# Side-chain changes in a minibinder against a Nostoc SET domain protein

The target was a SET domain-containing protein from an unclassified Nostoc.

Target sequence: MLTPEDIEKFINNAPKCEVRQSGIDGYGLFAKELILEAEQIIDFSFPHFYQEVRYADQTDEFLREGKFIGISEEICLTAEGSTKFAAVNHSRNPNAVVDLEKRQVFALIDIQPNEEITIDVRLEPMSERAKQFSPWL

Starting binder sequence: QPTNRPVSPAERRALERVRRELRRAVGGVEGLTADEIREALFQLALNAKDAKEQRKYLKMARVVDAAAQNKKAFAIVNQ

The predicted pose of the binder on its target:
Amino acid sequence: MLTPEDIEKFINNAPKCEVRQSGIDGYGLFAKELILEAEQIIDFSFPHFYQEVRYADQTDEFLREGKFIGISEEICLTAEGSTKFAAVNHSRNPNAVVDLEKRQVFALIDIQPNEEITIDVRLEPMSERAKQFSPWL
Amino acid sequence: QPTNRPVSPAERRALERVRRELRRAVGGVEGLTADEIREALFQLALNAKDAKEQRKYLKMARVVDAAAQNKKAFAIVNQ
Repeated sequence: MLTPEDIEKFINNAPKCEVRQSGIDGYGLFAKELILEAEQIIDFSFPHFYQEVRYADQTDEFLREGKFIGISEEICLTAEGSTKFAAVNHSRNPNAVVDLEKRQVFALIDIQPNEEITIDVRLEPMSERAKQFSPWL
Repeated sequence: QPTNRPVSPAERRALERVRRELRRAVGGVEGLTADEIREALFQLALNAKDAKEQRKYLKMARVVDAAAQNKKAFAIVNQ
């Protein structure tokens, strides 16, 4: 079902960014070049790579890892393997925002090369159980 | 430790726009800390009607955070 072209789009779904060690937490996603305000940073609209799963069916370890993308209080998206979106760290003063309707992440402001991409995870829908694994929010 | 440097004309205009939007959206902000204003903007973003409005409030929060690093800039926002 997945073609080589589909795999390439998934691997390159944040082409101006790369994963690096973060001063915030573990690894993070960083801009390699200037990203302009309102520009798309991450595309996660690939239907073949993401599965809709219920939070209620997931293990504590899955929820603790936090590599899912919430789309409602009951449902999140998951993918096989690591994604660049999974490396994005939380900030209460983010430079990026998730648009769930478009399944994309957009820049809120110009992001300079070597700046870390952050979102405010408190804006994303999660079940109550999933929220308990992120008390630092 | 915030600075106390002069505010450029362009920076002042941007801060005055944020102050007007804050007063309209939140009401009086006099005496609030930068964190309190940012949290109010977060609540507005959370309850925004669409993505454009959400982005507006999140961008305002960035301006408030930047202004908090300079006493003269924050005074403009917090009037």

Every structure and binding effect described here was computed, not measured.

## F42→L

Carrying F42→L in binder helix 2, the complex was predicted to be less stable than with the starting design, the first incumbent (the best design so far). Neither binder could be placed reliably on the target, so contacts could not explain the loss.

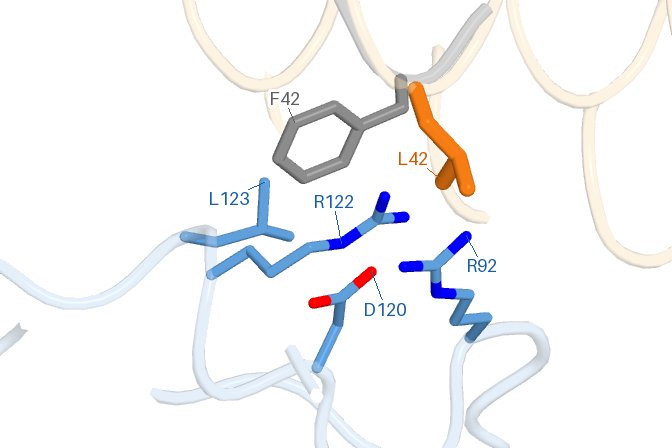
F42→L near target R92, D120, R122 and L123, with the old side chain gray, the new one orange and target residues blue. The close-ups each come from a single predicted structure, whose polar contacts are dashed; the text counts only contacts that most of the models share.

## R62→L

In the computational screen, R62→L in helix 3 was predicted to weaken binding. The change traded a positive charge for a hydrophobic group, but the binder's position was uncertain both before and after.

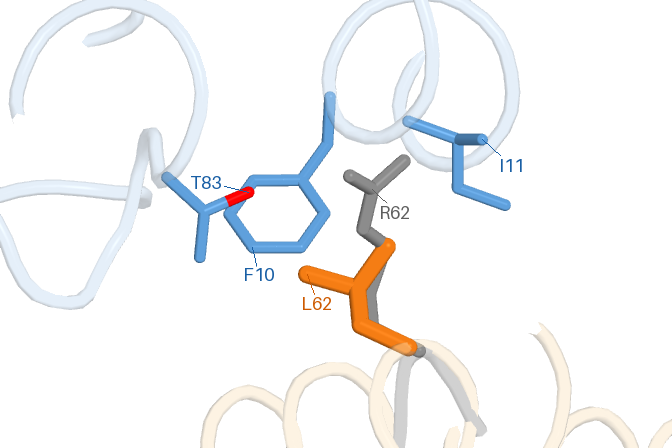
R62→L with target F10, I11 and T83, the old binder laid onto the new pose.

## A51→E

Under A51→E, which added a carboxylate to helix 3, the modelled interface became weaker. Again there was no dependable pose to interpret.

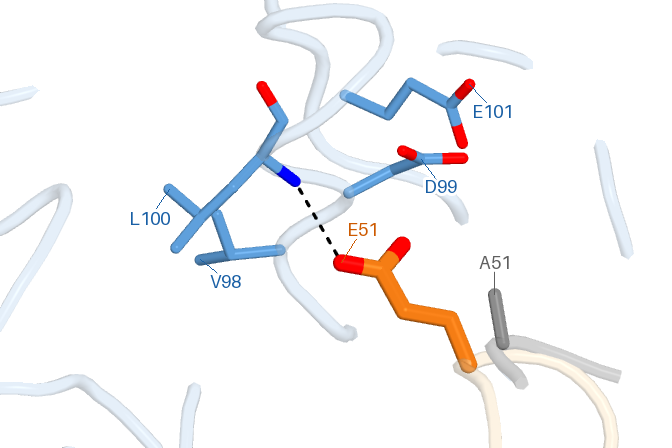
A51→E near target V98, D99, L100 and E101.

## R62→G

Relative to the incumbent, R62→G was expected to bind worse. Glycine tends to destabilize helices, but helix-friendly leucine had also lost here, suggesting that arginine itself mattered. The binding mode remained unresolved.

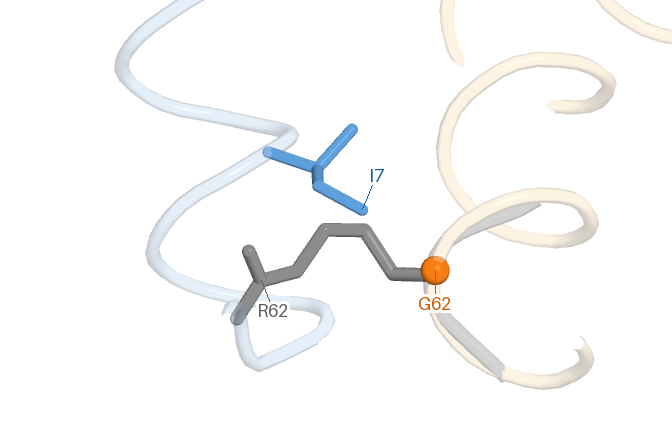
R62→G with target I7, the old binder laid onto the new pose.

## A51→I

A51→I was flagged for a large predicted affinity gain. The previously unplaced binder now adopted a well-defined pose, with I51 against target D99. Isoleucine probably supplied nonpolar bulk that alanine lacked, whereas glutamate would have brought a like charge toward D99. This mutant became the incumbent.

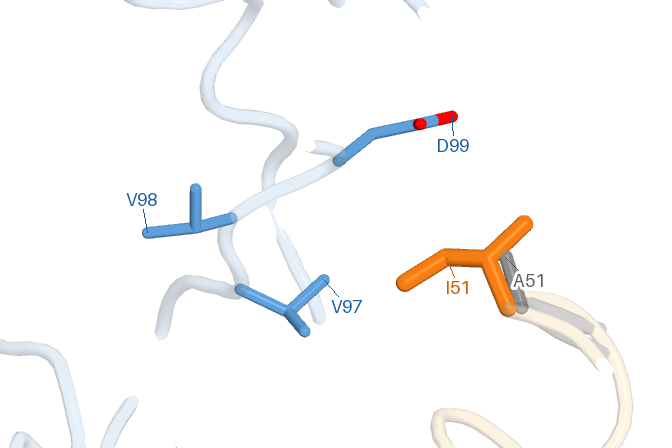
A51→I beside target V97, V98 and D99.

## Q54→F

With Q54→F in helix 3, the modelled complex appeared far less stable than the incumbent's. Q54 had only grazed target V97, V98 and L123, yet the mutant no longer had a reliable pose. There may have been too little room for a rigid ring.

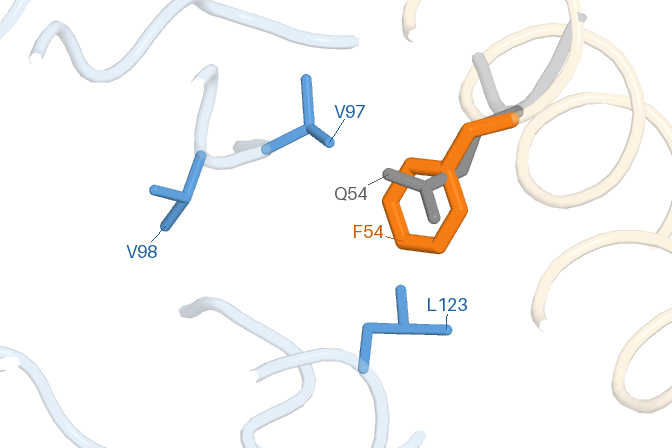
Q54→F near target V97, V98 and L123, the mutant laid onto the earlier design's pose.

## R55→V

The screen predicted that R55→V in helix 3 would strengthen binding. R55 had lain against target A38, V97 and L108. Valine settled on target F106 and L108, and binder I51 also reached F106. A compact nonpolar group plausibly suited this hydrophobic patch better than a long, charged one. The change was carried forward alongside A51→I.

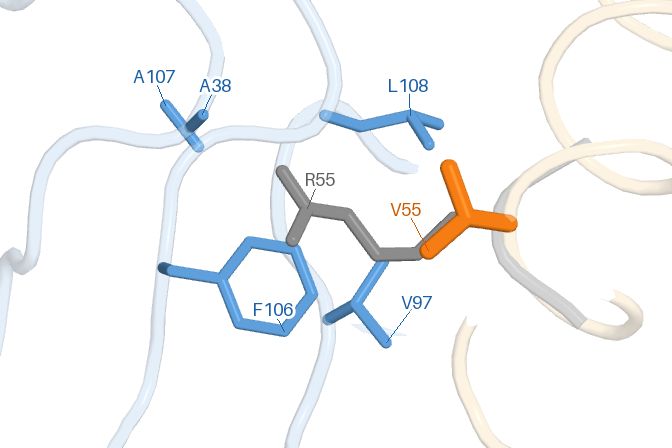
R55→V among target A38, V97, F106 and L108.

## F42→Q

Under F42→Q, the predicted interface weakened. F42 had rested on target R122 and L123, while glutamine turned to target R92 and hydrogen-bonded to its backbone. Among other shifts, binder L58 exchanged target V97 and L123 for P94, and binder R62 lost a hydrogen bond to target N93. Together with the leucine result, this suggested a preference for a broad aromatic face at position 42.

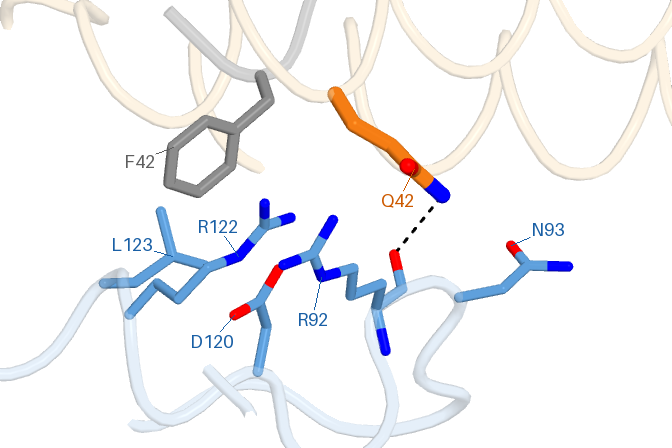
F42→Q near target R92, N93, R122 and L123.

## K59→Q

Compared with the incumbent, K59→Q in helix 3 was expected to bind far worse. Lysine had touched target E37 and L108 and formed a salt bridge with E37. Glutamine hydrogen-bonded to E37 and the L108 backbone, but these bonds apparently could not replace the charge pair.

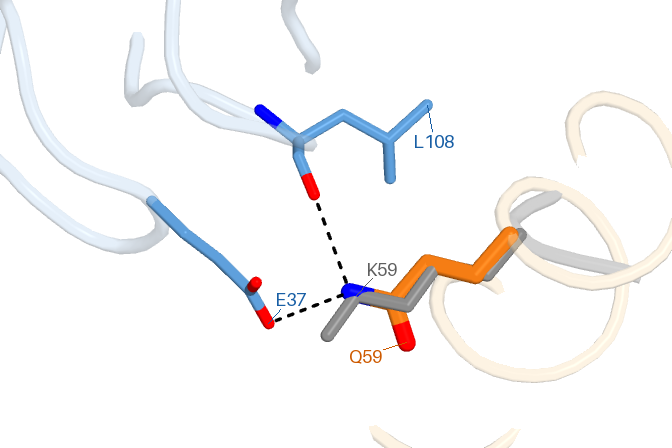
K59→Q beside target E37 and L108.

## L58→H

L58→H in helix 3 drew a flag for a large predicted affinity loss. Leucine had nestled against target V97, L108 and L123. Histidine kept L108 and L123 but lost V97, and binder R62 stopped packing against target N93. A polar ring was probably a poor match for these aliphatic neighbors.

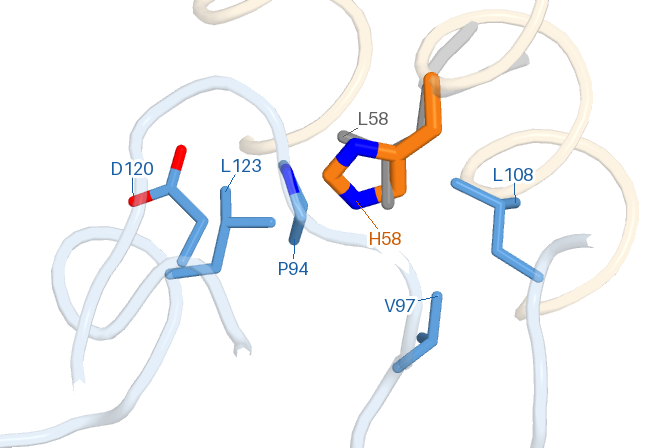
L58→H among target V97, L108 and L123.

## R62→I

Carrying R62→I, the computed complex appeared less stable than the incumbent's. Arginine had hydrogen-bonded to target N93 and to the backbone of N93 and P94, while lying against N93, L108 and I109. Isoleucine retained only the L108 and I109 packing, and binder K59 lost touch with L108. Nonpolar contact alone seemed insufficient here.

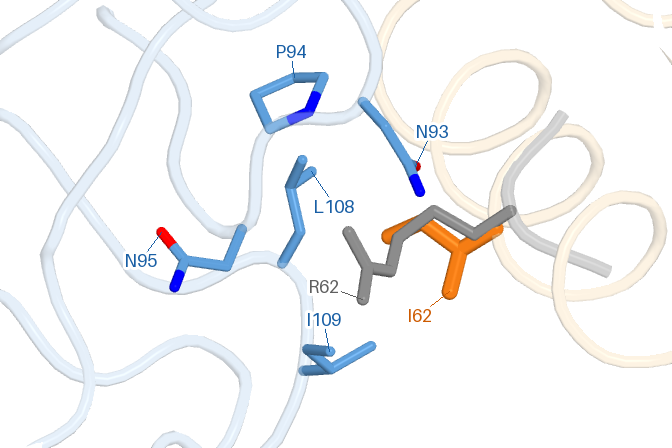
R62→I near target N93, P94, L108 and I109.

## D65→A

In the screen, D65→A in helix 3 was predicted to strengthen binding. Aspartate had hydrogen-bonded to target N93, which alanine merely brushed. Binder R62 also lost a hydrogen bond to N93, and both it and binder K59 drew away from target L108.

These lost contacts did not explain the gain. Alanine may have helped by favoring the helix or by avoiding the cost of stripping water from a carboxylate. The change joined A51→I and R55→V in the incumbent.

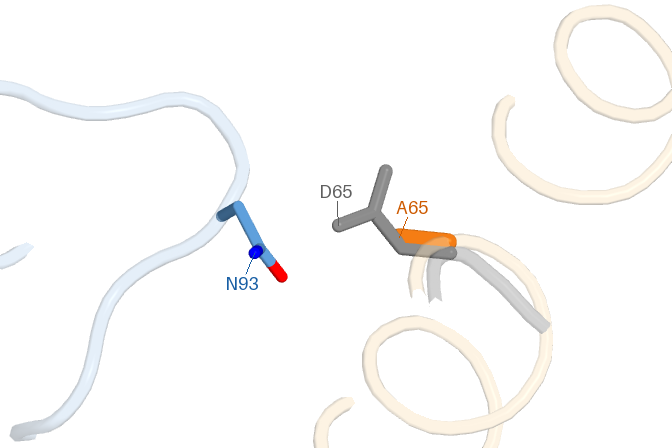
D65→A beside target N93.

## R62→N

Under R62→N, the modelled interface became far weaker. Asparagine preserved the hydrogen bond to the target's P94 backbone, but lost arginine's bond to the N93 backbone and its packing against N93 and I109. All the replacements tried here pointed to a need for both long reach and hydrogen-bond donors.

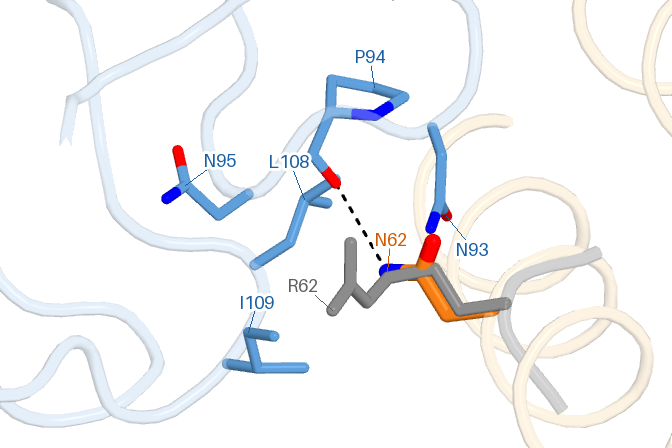
R62→N near target N93, P94 and I109.

## L58→Y

Relative to the incumbent, L58→Y was predicted to bind far worse. Tyrosine kept target L108 and L123 but gave up V97 for P94 and D120, hydrogen-bonding to the latter. Helix 2 contacts shifted too: binder F42 left target D120 and L123 and met R92, binder R38 lost its bond to the R92 backbone, and binder E39 gained a salt bridge with R92. Like histidine, tyrosine seemed to fit leucine's site poorly, despite the new polar contacts.

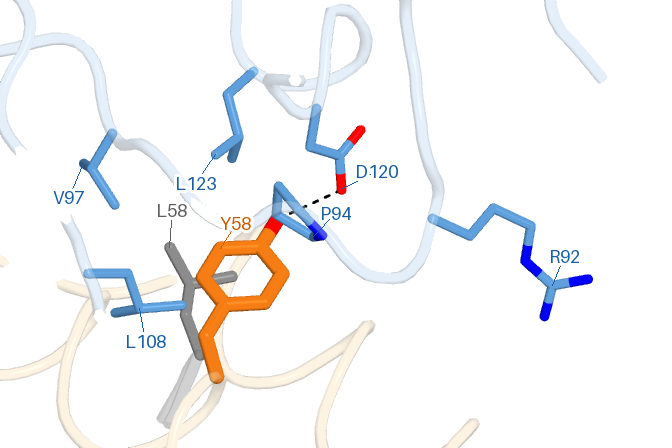
L58→Y among target P94, V97, L108, D120 and L123.

## V55→F

V55→F was flagged for a predicted loss of affinity. Valine had sat on target F106 and L108, whereas phenylalanine lay on A38, A107 and L108, and binder I51 also lost F106. Both larger residues tried here, arginine and phenylalanine, missed F106, suggesting that valine's advantage lay partly in its size.

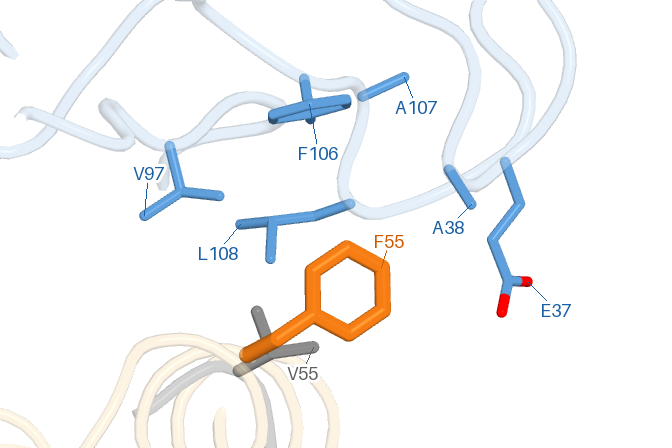
V55→F near target A38, F106, A107 and L108.

## Q54→F with V55 and A65 in place

Carrying Q54→F on this newer background, the complex was again predicted to be far less stable than the incumbent's. Glutamine's light touch on target V97, V98 and L123 gave way to an uncertain pose. A smaller neighbor at position 55 apparently had not made the ring acceptable.

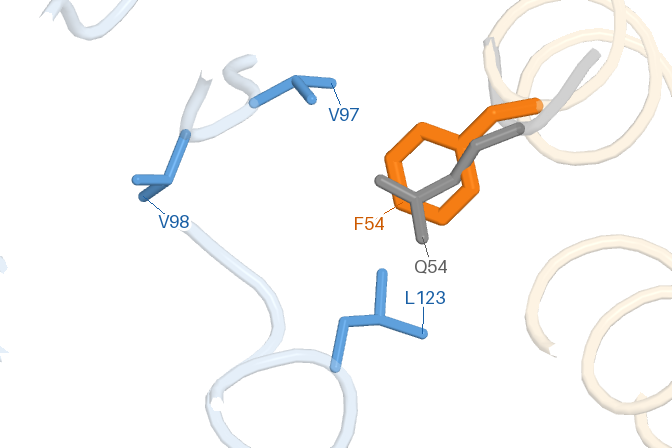
Q54→F beside target V97, V98 and L123, the mutant superimposed on the earlier design's pose.

## E30→S

The screen predicted that E30→S, in a binder loop, would leave binding about the same. Neither side chain made lasting contact with the target, which probably explained the result. Binder K59 and R62 regained target L108 without evident benefit, and the incumbent stayed.

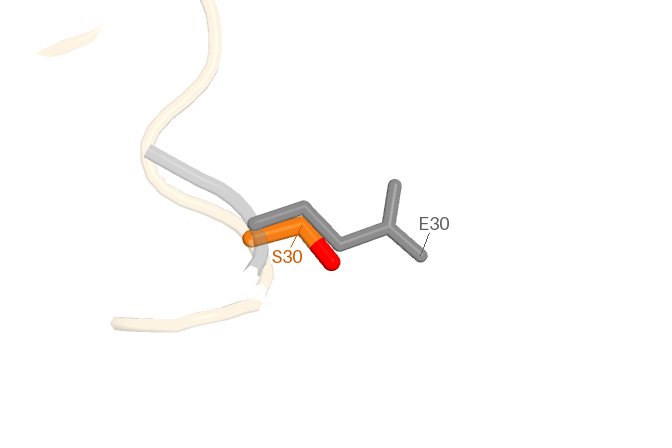
E30→S, with no target residue close enough to draw.

## The resulting design

The best design carried A51→I, R55→V and D65→A. It had a well-defined modelled interface and was predicted to bind far better than the start.

Final binder sequence: QPTNRPVSPAERRALERVRRELRRAVGGVEGLTADEIREALFQLALNAKDIKEQVKYLKMARVVAAAAQNKKAFAIVNQ

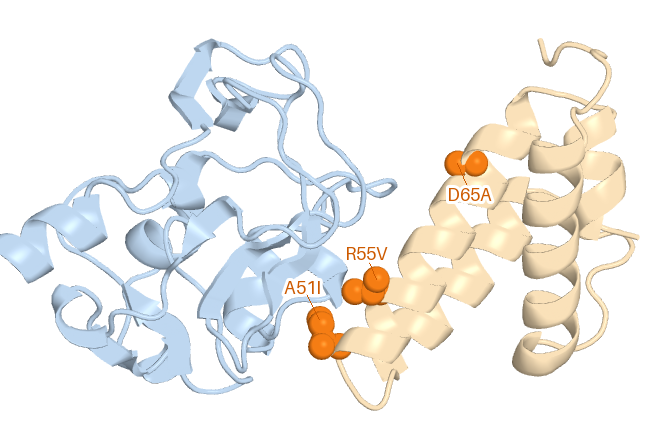
The whole final complex, with the target pale blue, the binder pale orange and the side chains changed from the start as orange spheres.

## What this target wants from a binder

The predictions favored closely fitted nonpolar side chains along binder helix 3: isoleucine at 51 against target D99 and F106, compact valine at 55 on F106 and L108, and leucine at 58 among V97, L108 and L123. Beside these, they favored long, positively charged residues, with lysine at 59 pairing with target E37 and arginine at 62 reaching the backbone of target N93 and P94. Alanine was preferred to aspartate at 65.

On helix 2, they favored an aromatic residue at 42 against target D120, R122 and L123. Binder R38, E39 and L46 met target R92, R122 and L123, respectively, although alternatives there went untested.

The predictions argued against rings at 54, 55 and 58, an acid at 51, and shorter, neutral replacements at 59 and 62. At 42, 58 and 59, new hydrogen bonds did not appear to repay the packing or charge pairing that was lost.